# Designing a nanobody against a Ferrovibrio PAS domain-containing protein

The target is a PAS domain-containing protein from Ferrovibrio sp.

Target sequence, possibly a single domain: MIETTPERPRIQERPAPEDLLLQDLLAYWQSKIGPDGRLPSRSDIDPAERTHLLPYLFLIDVESGTGPQPAYRVRLLGTAQSVIYNGSFAGQTIDQMMGSKATLFRHAFDQVRLRRGPVGYAGKLIWWFGKEWIDFESIQMPLAGDGENVDMIIGAAVFSIMGRKWG

Starting nanobody, numbered sequentially: QVQLVESGGGLVQAGGSLRLSCAASGITFRPSLMAWYRQDPGKQRALVARITSLGSTDYDDSVKGRFTISRDNAKNTVHLQMNSLKPEDTAVYYCNAIPFFSTRHYWGQGTQVTVSS

Computed backbone of the complex, before any changes:
């Protein structure tokens, strides 16, 4: 549904990440893209090469399941995210984690999968009750075991309160 | 359109130095990655050095301590300072960039570096 007043949406897609940790993750992911544009696989990503990013990281499995669209399942949710969401959620789908707000995440992950490229957002944490004042910035990028068909999404999110980074 | 133009190659004696430069136009200088690759006759291009928008660098082991990559965001340029050159450093060197939120490598035309013994 298109908002009637879109000038200042609570969540905006960004053309480039402003946060330095997010820029580092994006550059790391891009370093694994082949010269012909082949997408990195999960095996090309070694968390030990970027341990300072681990608290902010998330990994999402893209599952072709039995349904008409893929399911998105949390494989890893870093500790900074776990603090914000008050839980780890590993093994759960985005629908199980987010309930009625799952559509926001499914839409974002669909964009990563369909574009086969990075997507970034910034705004307010409007999907989590009681924390809507928290600012966030996120990026998400595709992974593909065969270099083409997206089977996992790697990303990170950072949060701030009154302009001070949280987590 | 994105254009990458290399300069600074040439002939130098072993032990000498060269400074390669690459000017980027048609993209903002804030690409996520810029790099230098080399190509030997009959071989695939191989990474020599890489630098992120934040200045973080990676080097091939064979050039560590001898080559330094740097970038100047104000001038939209990337440089490779090549010191203590050896005959085995002889190759065509290519500038490379990947813009933010892109999967596409952009390449320059290449510049020849020849190190005589």
């Amino acid at each position: 549904m298109i908002e009637t007043t879109p000038e200042r949406p609570r969540i905006q897609e960004r053309p480039a990440p402003e946060d330095l940790l997010l820029q580092d993750l994006l550059a790391y992911w891009q370093s694994k893209i082949g010269p012909d544009g082949r997408l990195p696989s999960r095996s090309d990503i070694d968390p030990a090469e970027r341990t300072h990013l681990l608290p902010y990281l998330f990994l999402i499995d893209v599952e072709s399941g039995t349904g008409p669209q893929p399911a998105y399942r949390v494989r890893l949710l870093g500790t900074a995210q776990s603090v914000i969401y008050n839980g780890s959620f590993a093994g759960q789908t985005i629908d199980q984690m987010m309930g009625s707000k799952a559509t926001l995440f499914r839409h974002a992950f669909d964009q990563v999968r369909l574009r086969r490229g990075p997507v970034g957002y910034a705004g307010k944490l409007i999907w989590w009750f009681g924390k809507e004042w928290i600012d966030f910035e996120s990026i998400q990028m595709p992974l593909a075991g065969d270099g083409e068909n997206v089977d996992m999404i790697i990303g990170a999110a950072v949060f701030s309160i009154m302009g001070r980074k949280w987590g | 359109q994105v254009q990458l133009v290399e300069s600074g190659g040439g002939l130098v004696q072993a032990g000498g130095s060269l400074r390669l430069s690459c000017a980027a136009s048609g993209i903002t200088f804030r690409p996520s990655l810029m790099a230098w690759y080399r190509q030997d006759p009959g071989k695939q291009r191989a990474l020599v050095a890489r630098i992120t928008s934040l200045g973080s660098t990676d080097y091939d082991d064979s050039v560590k301590g001898r080559f330094t990559i740097s970038r100047d965001n104000a001038k939209n340029t990337v440089h490779l300072q090549m010191n203590s050159l050896k005959p085995e450093d002889t190759a065509v060197y290519y500038c490379n960039a990947i813009p933010f939120f892109s999967t596409r490598h952009y390449w320059g035309q290449g510049t020849q570096v020849t190190v005589s013994s």

All structures and binding outcomes here are predicted by computation, and none is measured.

## Step 1: F100Y, F101L, S102K

In the binder's CDR3 loop, Phe100 and Phe101 both touch target Ala16 and Leu26, while Ser102's backbone hydrogen-bonds to target Gln30. Do tyrosine, leucine and lysine help?

Result: The variant comes out behind the starting baseline in the prediction. It cannot be placed reliably, so contacts offer no explanation.

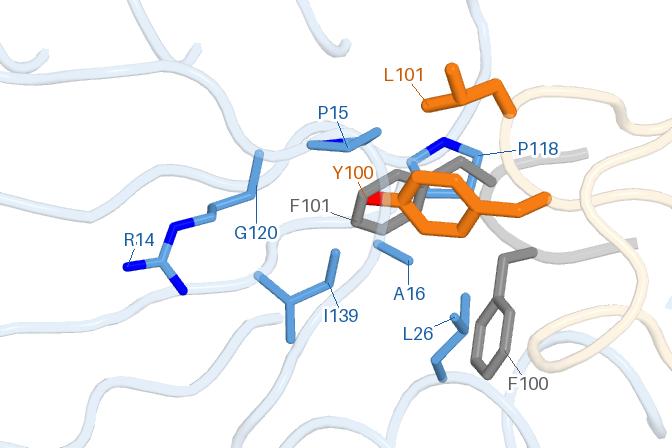
F100Y and F101L (old side chains gray, new orange) near target Pro15, Ala16, Leu26 and Pro118 (blue). Only one of the repeated predictions is pictured each time, with dashes for its possible hydrogen bonds; a bond that most other predictions lack is treated as absent in the text.

## Step 2: L54F, S102D

Binder Leu54 rests against target Leu20, Gln23 and Asp24. What if it becomes aromatic while Ser102, bonded to target Gln30, becomes acidic?

Result: The calculation disfavors the pair and leaves its position uncertain. Either bulk or charge could be responsible.

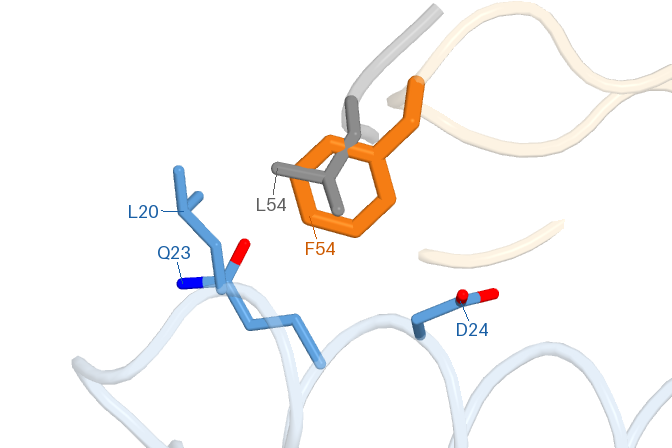
L54F beside target Leu20, Gln23 and Asp24.

## Step 3: L33E, P99L

Binder Leu33 touches target Gln30 and Ser31, and binder Pro99 bonds to that glutamine through its backbone. Can glutamate and leucine substitute?

Result: Binding is less likely, by the model, with no clear arrangement. Burying a charge or losing proline's rigidity may be costly.

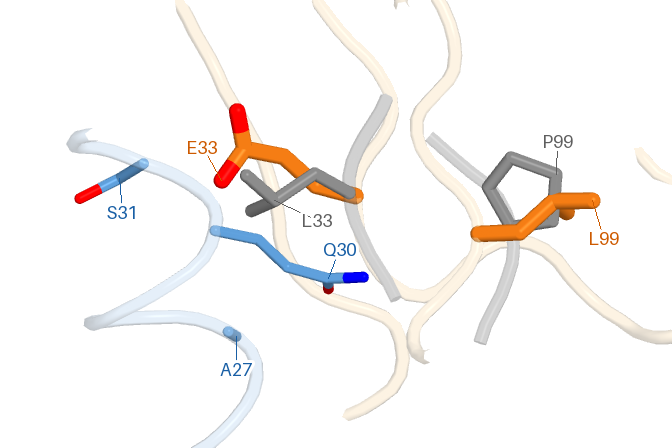
L33E and P99L, overlaid on the earlier pose, near target Gln30 and Ser31.

## Step 4: S32A, F101Y

Binder Ser32 hydrogen-bonds to target Gln30, and Phe101 lies among target Pro15, Pro118 and Ile139. What if the serine loses a hydroxyl and the ring gains one?

Result: The change is computed to be unfavorable. No dependable structure emerges, but a hydroxyl may suit that nonpolar patch poorly.

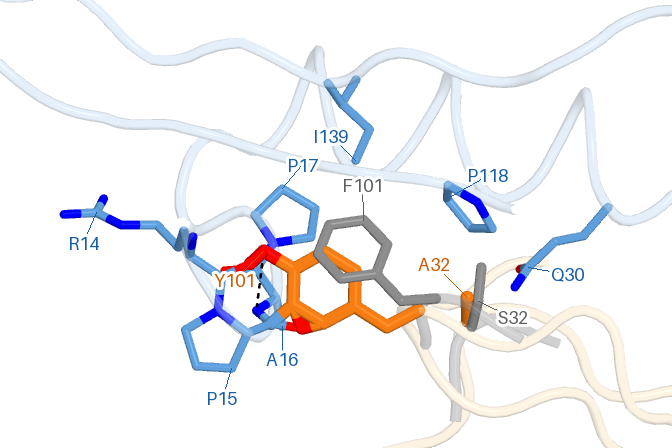
F101Y and S32A with target Pro15, Gln30, Pro118 and Ile139.

## Step 5: R30N

Binder Arg30, in CDR1, has no lasting contact with the target. Does a shorter, neutral asparagine matter?

Result: R30N comes out ahead in the prediction and becomes the baseline. Asn30 grazes target Ala16, and Phe101 now reaches target Arg14. The benefit may be indirect, through a shift in how the binder sits.

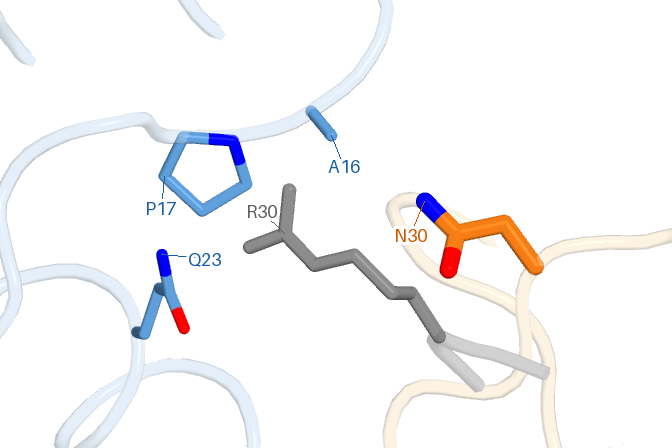
R30N near target Ala16, Pro17 and Gln23.

## Step 6: S53M, F100S

In this baseline, binder Ser53 hydrogen-bonds to target Gln23, and Phe100 touches target Ala16, Pro17, Gln23 and Leu26. How do methionine and serine fare?

Result: They are strongly disfavored by the calculation, with no trustworthy placement. Losing the bond and the ring together may leave too little support in this setting.

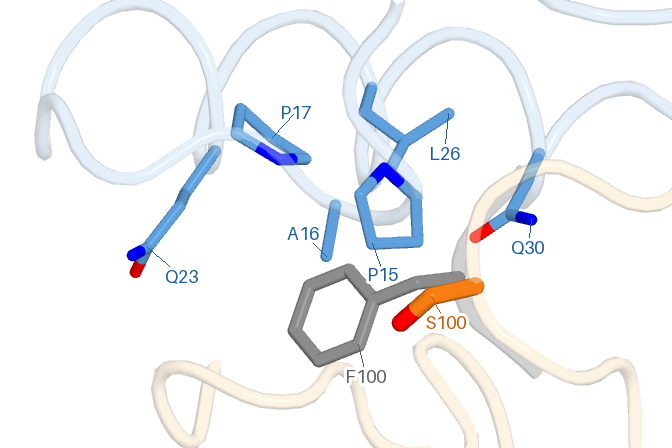
F100S with target Ala16, Pro17, Gln23 and Leu26.

## Step 7: F100S, F101L, T103V

Binder Phe100 and Phe101 cover the patch around target Leu26, while Thr103 meets target Trp29 and Ile33. What follows from trading them for serine, leucine and valine?

Result: The variant is more likely to bind, by the model, and all three replacements carry forward. Ser100 only brushes the target, Leu101 holds much of the patch, and binder Ser53 loses its bond. Val103 keeps threonine's partners and, lacking a hydroxyl, may suit them better, though no replacement can be credited alone.

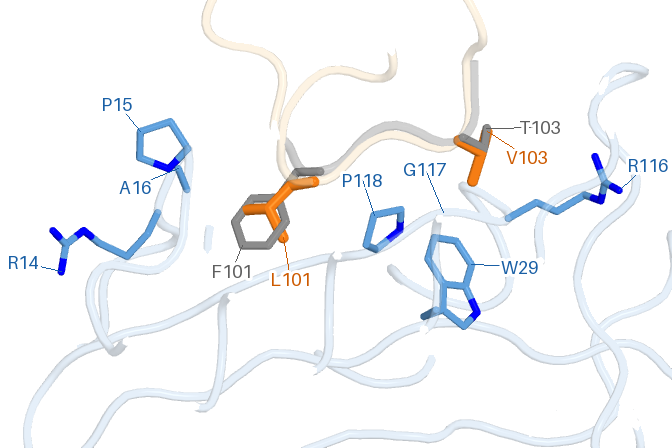
F101L and T103V with target Pro15, Ala16, Trp29 and Pro118.

## Step 8: P99H, S102V, H105M

Binder Pro99 and Ser102 make backbone bonds to target Gln30, and His105 bonds to target Gly34's backbone. Do histidine, valine and methionine fit?

Result: The prediction puts them far behind, with the geometry unresolved. Methionine cannot reproduce histidine's hydrogen bond, which may contribute.

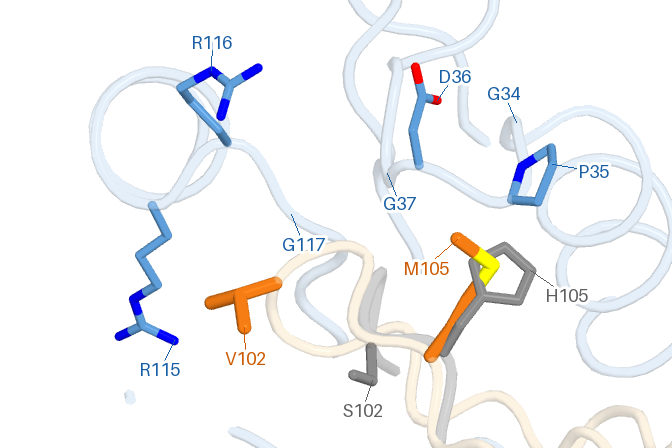
H105M and S102V, overlaid on the earlier pose, near target Gly34, Pro35 and Arg116.

## Step 9: S32M, S53D, V103I

Binder Ser32 bonds to target Gln30, Ser53 skims target Gln23, and Val103 touches target Trp29 and Ile33. What does enlarging all three do?

Result: It is computed to be highly unfavorable. The complex is uncertain, but crowding or repulsion between binder Asp53 and target Asp24 is plausible.

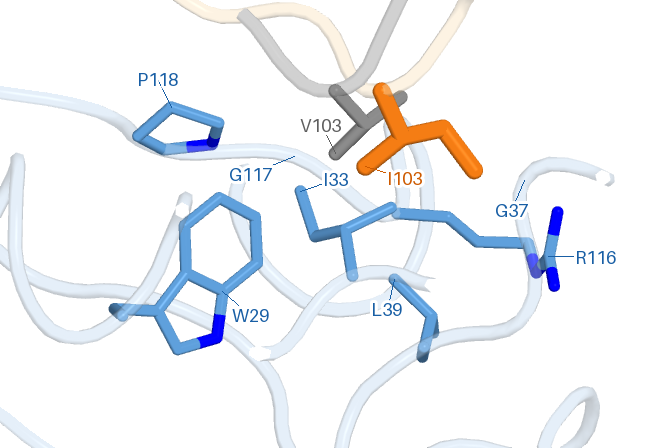
V103I beside target Trp29, Ile33 and Leu39.

## Step 10: P31R

Binder Pro31 makes no consistent target contact. What does a long, positive arginine change?

Result: The calculation disfavors it, although Arg31 touches target Ala16 and bonds to target Pro17's backbone. Binder Leu54 trades target Leu20 for Asp24. These contacts do not explain the setback.

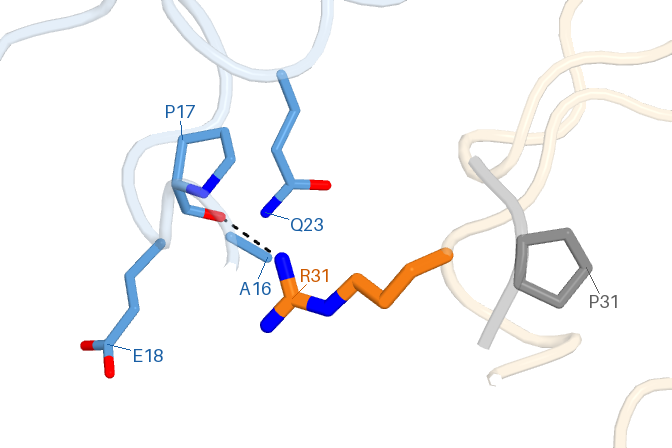
P31R near target Ala16, Pro17 and Glu18.

## Step 11: P31R, S53M, D58E

Binder Pro31 and Asp58 lack regular target partners, and Ser53 only grazes target Gln23. How do arginine at 31, methionine at 53 and glutamate at 58 fare together?

Result: The trio is favored by the calculation and becomes the baseline. Arg31 repeats its step 10 contacts and adds a salt bridge to target Glu18, Met53 lies against target Ala27, and Glu58 finds no partner. Since P31R alone falls behind, its companions may help seat the arginine.

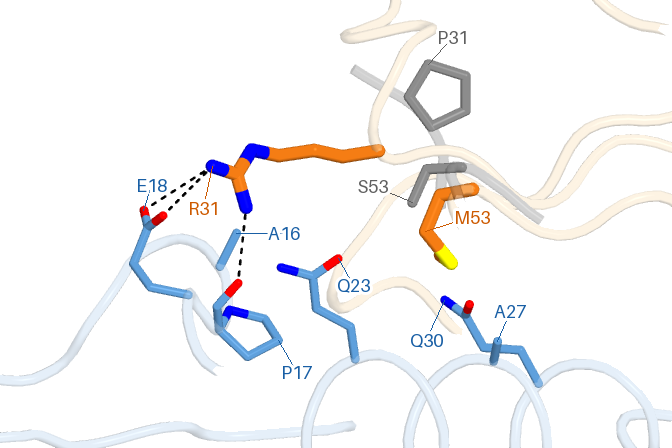
P31R and S53M with target Pro17, Glu18 and Ala27.

## Step 12: R31K, P99I, H105Y

Binder Arg31 pairs with target Glu18, Pro99 bonds to target Gln30, and His105 bonds to the backbone of target Ile33 and Gly34. Can lysine, isoleucine and tyrosine take over?

Result: Binding is far less likely, by the model, and no convincing complex appears. Lysine keeps the charge, so altered shape or hydrogen bonding may be to blame.

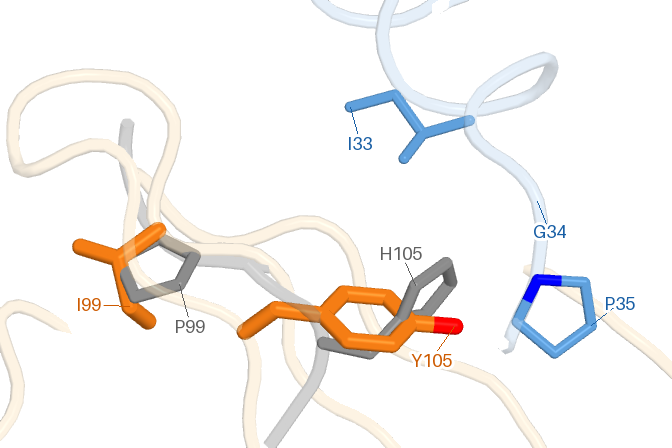
H105Y and P99I, overlaid on the earlier pose, near target Ile33, Gly34 and Pro35.

## Step 13: S32A, T52N

Binder Ser32 no longer holds a target contact, while Thr52 touches target Ala27. What do alanine and asparagine bring?

Result: The pair is computed to be favorable and joins the baseline. Asn52 still meets target Ala27, and Ala32 stays unengaged. Binder Leu101 regains target Pro17, lost in step 11, while Arg31 leaves target Ala16. Subtle repositioning is a possible cause.

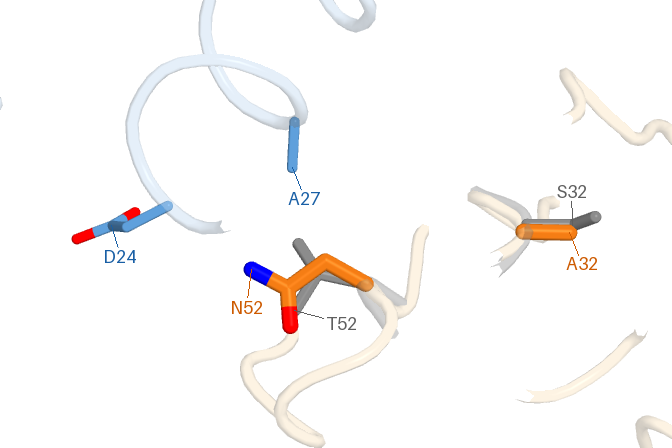
T52N and S32A with target Asp24 and Ala27.

## Step 14: S100F, L101F, V103A

Binder Ser100 skims the patch around target Leu26, Leu101 sits on it, and Val103 now touches target Trp29 and Leu39. What if both rings return and valine shrinks?

Result: This comes out behind in the prediction. Both rings make contact, but Ala103 misses target Leu39, Arg31 loses its hydrogen bond and salt bridge, and Met53 leaves target Ala27. Those losses may outweigh the added packing.

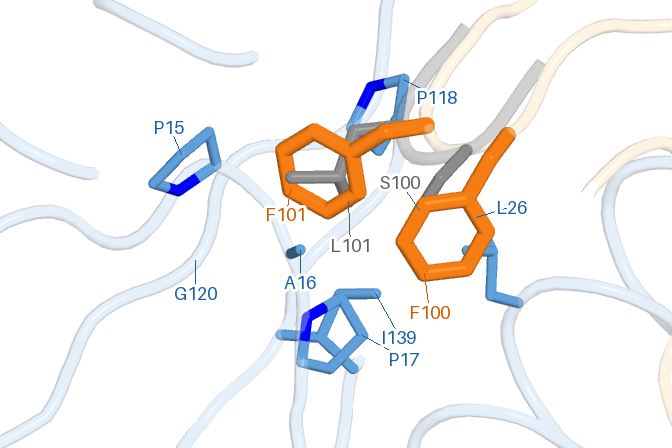
L101F and S100F among target Pro15, Pro17, Leu26 and Pro118.

## Step 15: L54S, I98V, S100P

Binder Leu54 touches target Gln23 and Asp24, while Ile98 leans on target Gln30 and Ser100 brushes it. How do two smaller side chains and a proline fare?

Result: The calculation heavily disfavors them and gives no firm placement. Reduced packing or a constrained backbone could explain it.

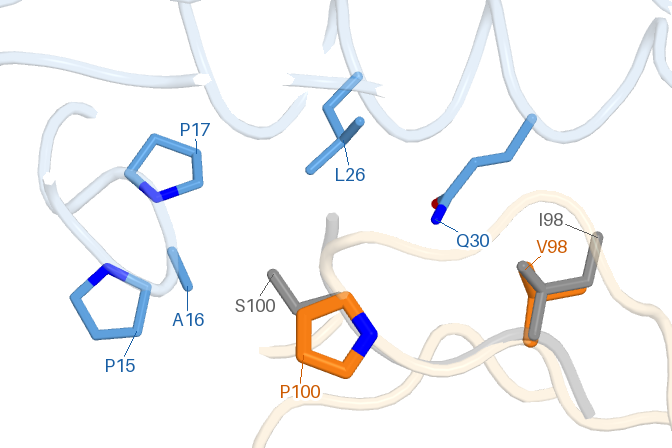
S100P and I98V near target Ala16, Leu26 and Gln30.

## Step 16: L33V, L54K

Binder Leu33 contacts target Gln30 and Ser31, and Leu54 adjoins target Asp24. Do valine and a positive lysine suit these spots?

Result: The variant falls far behind in the prediction, its orientation unclear. Any attraction to the aspartate may fail to repay the lost leucine packing.

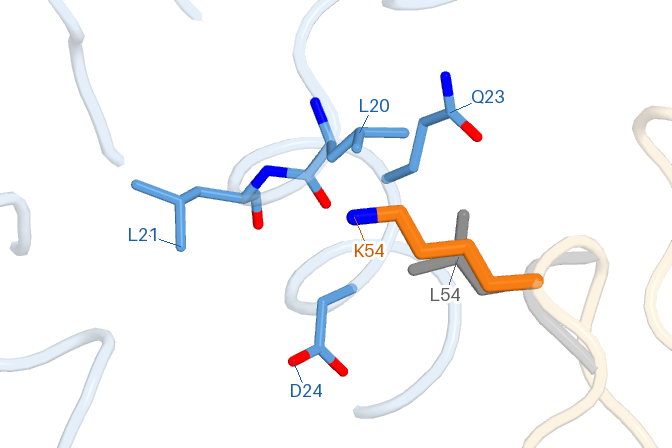
L54K, overlaid on the earlier pose, near target Leu20, Gln23 and Asp24.

## What this target wants from a binder

The best design comes from step 13 and is far ahead of the start in the prediction, with a confidently modelled interface. It carries R30N, P31R, S32A, T52N, S53M, D58E, F100S, F101L and T103V.

Final sequence: QVQLVESGGGLVQAGGSLRLSCAASGITFNRALMAWYRQDPGKQRALVARINMLGSTEYDDSVKGRFTISRDNAKNTVHLQMNSLKPEDTAVYYCNAIPSLSVRHYWGQGTQVTVSS

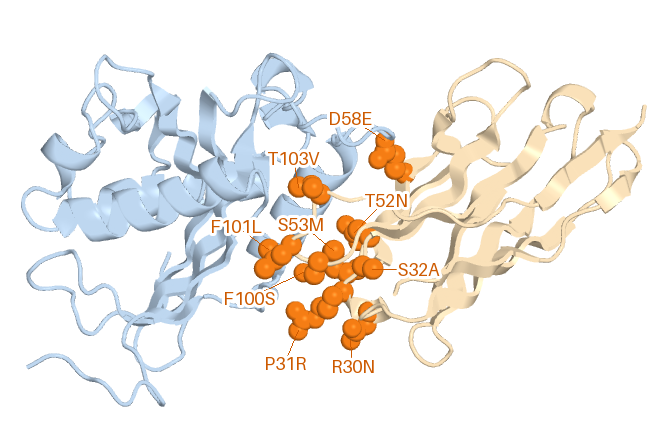
The final complex, with the target pale blue, the binder pale orange and changed side chains as orange spheres.

The predictions favor aliphatic side chains on the target's nonpolar patches: binder Leu101 against target Pro15, Ala16, Pro17, Leu26 and Pro118, and Val103 against target Trp29 and Leu39, accompanied by a small Ser100. Binder Leu33, Arg50, Asn52, Met53, Leu54 and Ile98 line the target helix from Gln23 to Ser31.

They also favor specific polar anchors. The backbones of binder Pro99 and Ser102 hold target Gln30. Binder His105 bonds to the backbone of target Ile33 and Gly34 and, with binder Trp107, touches target Pro35. Binder Arg31 pairs with target Glu18, but is favored only alongside other replacements.

Every variant that alters binder Leu33, Leu54, Ile98, Pro99, Ser102 or His105 is disfavored. None of these is changed alone, so the predictions support leaving them intact without showing that each is essential.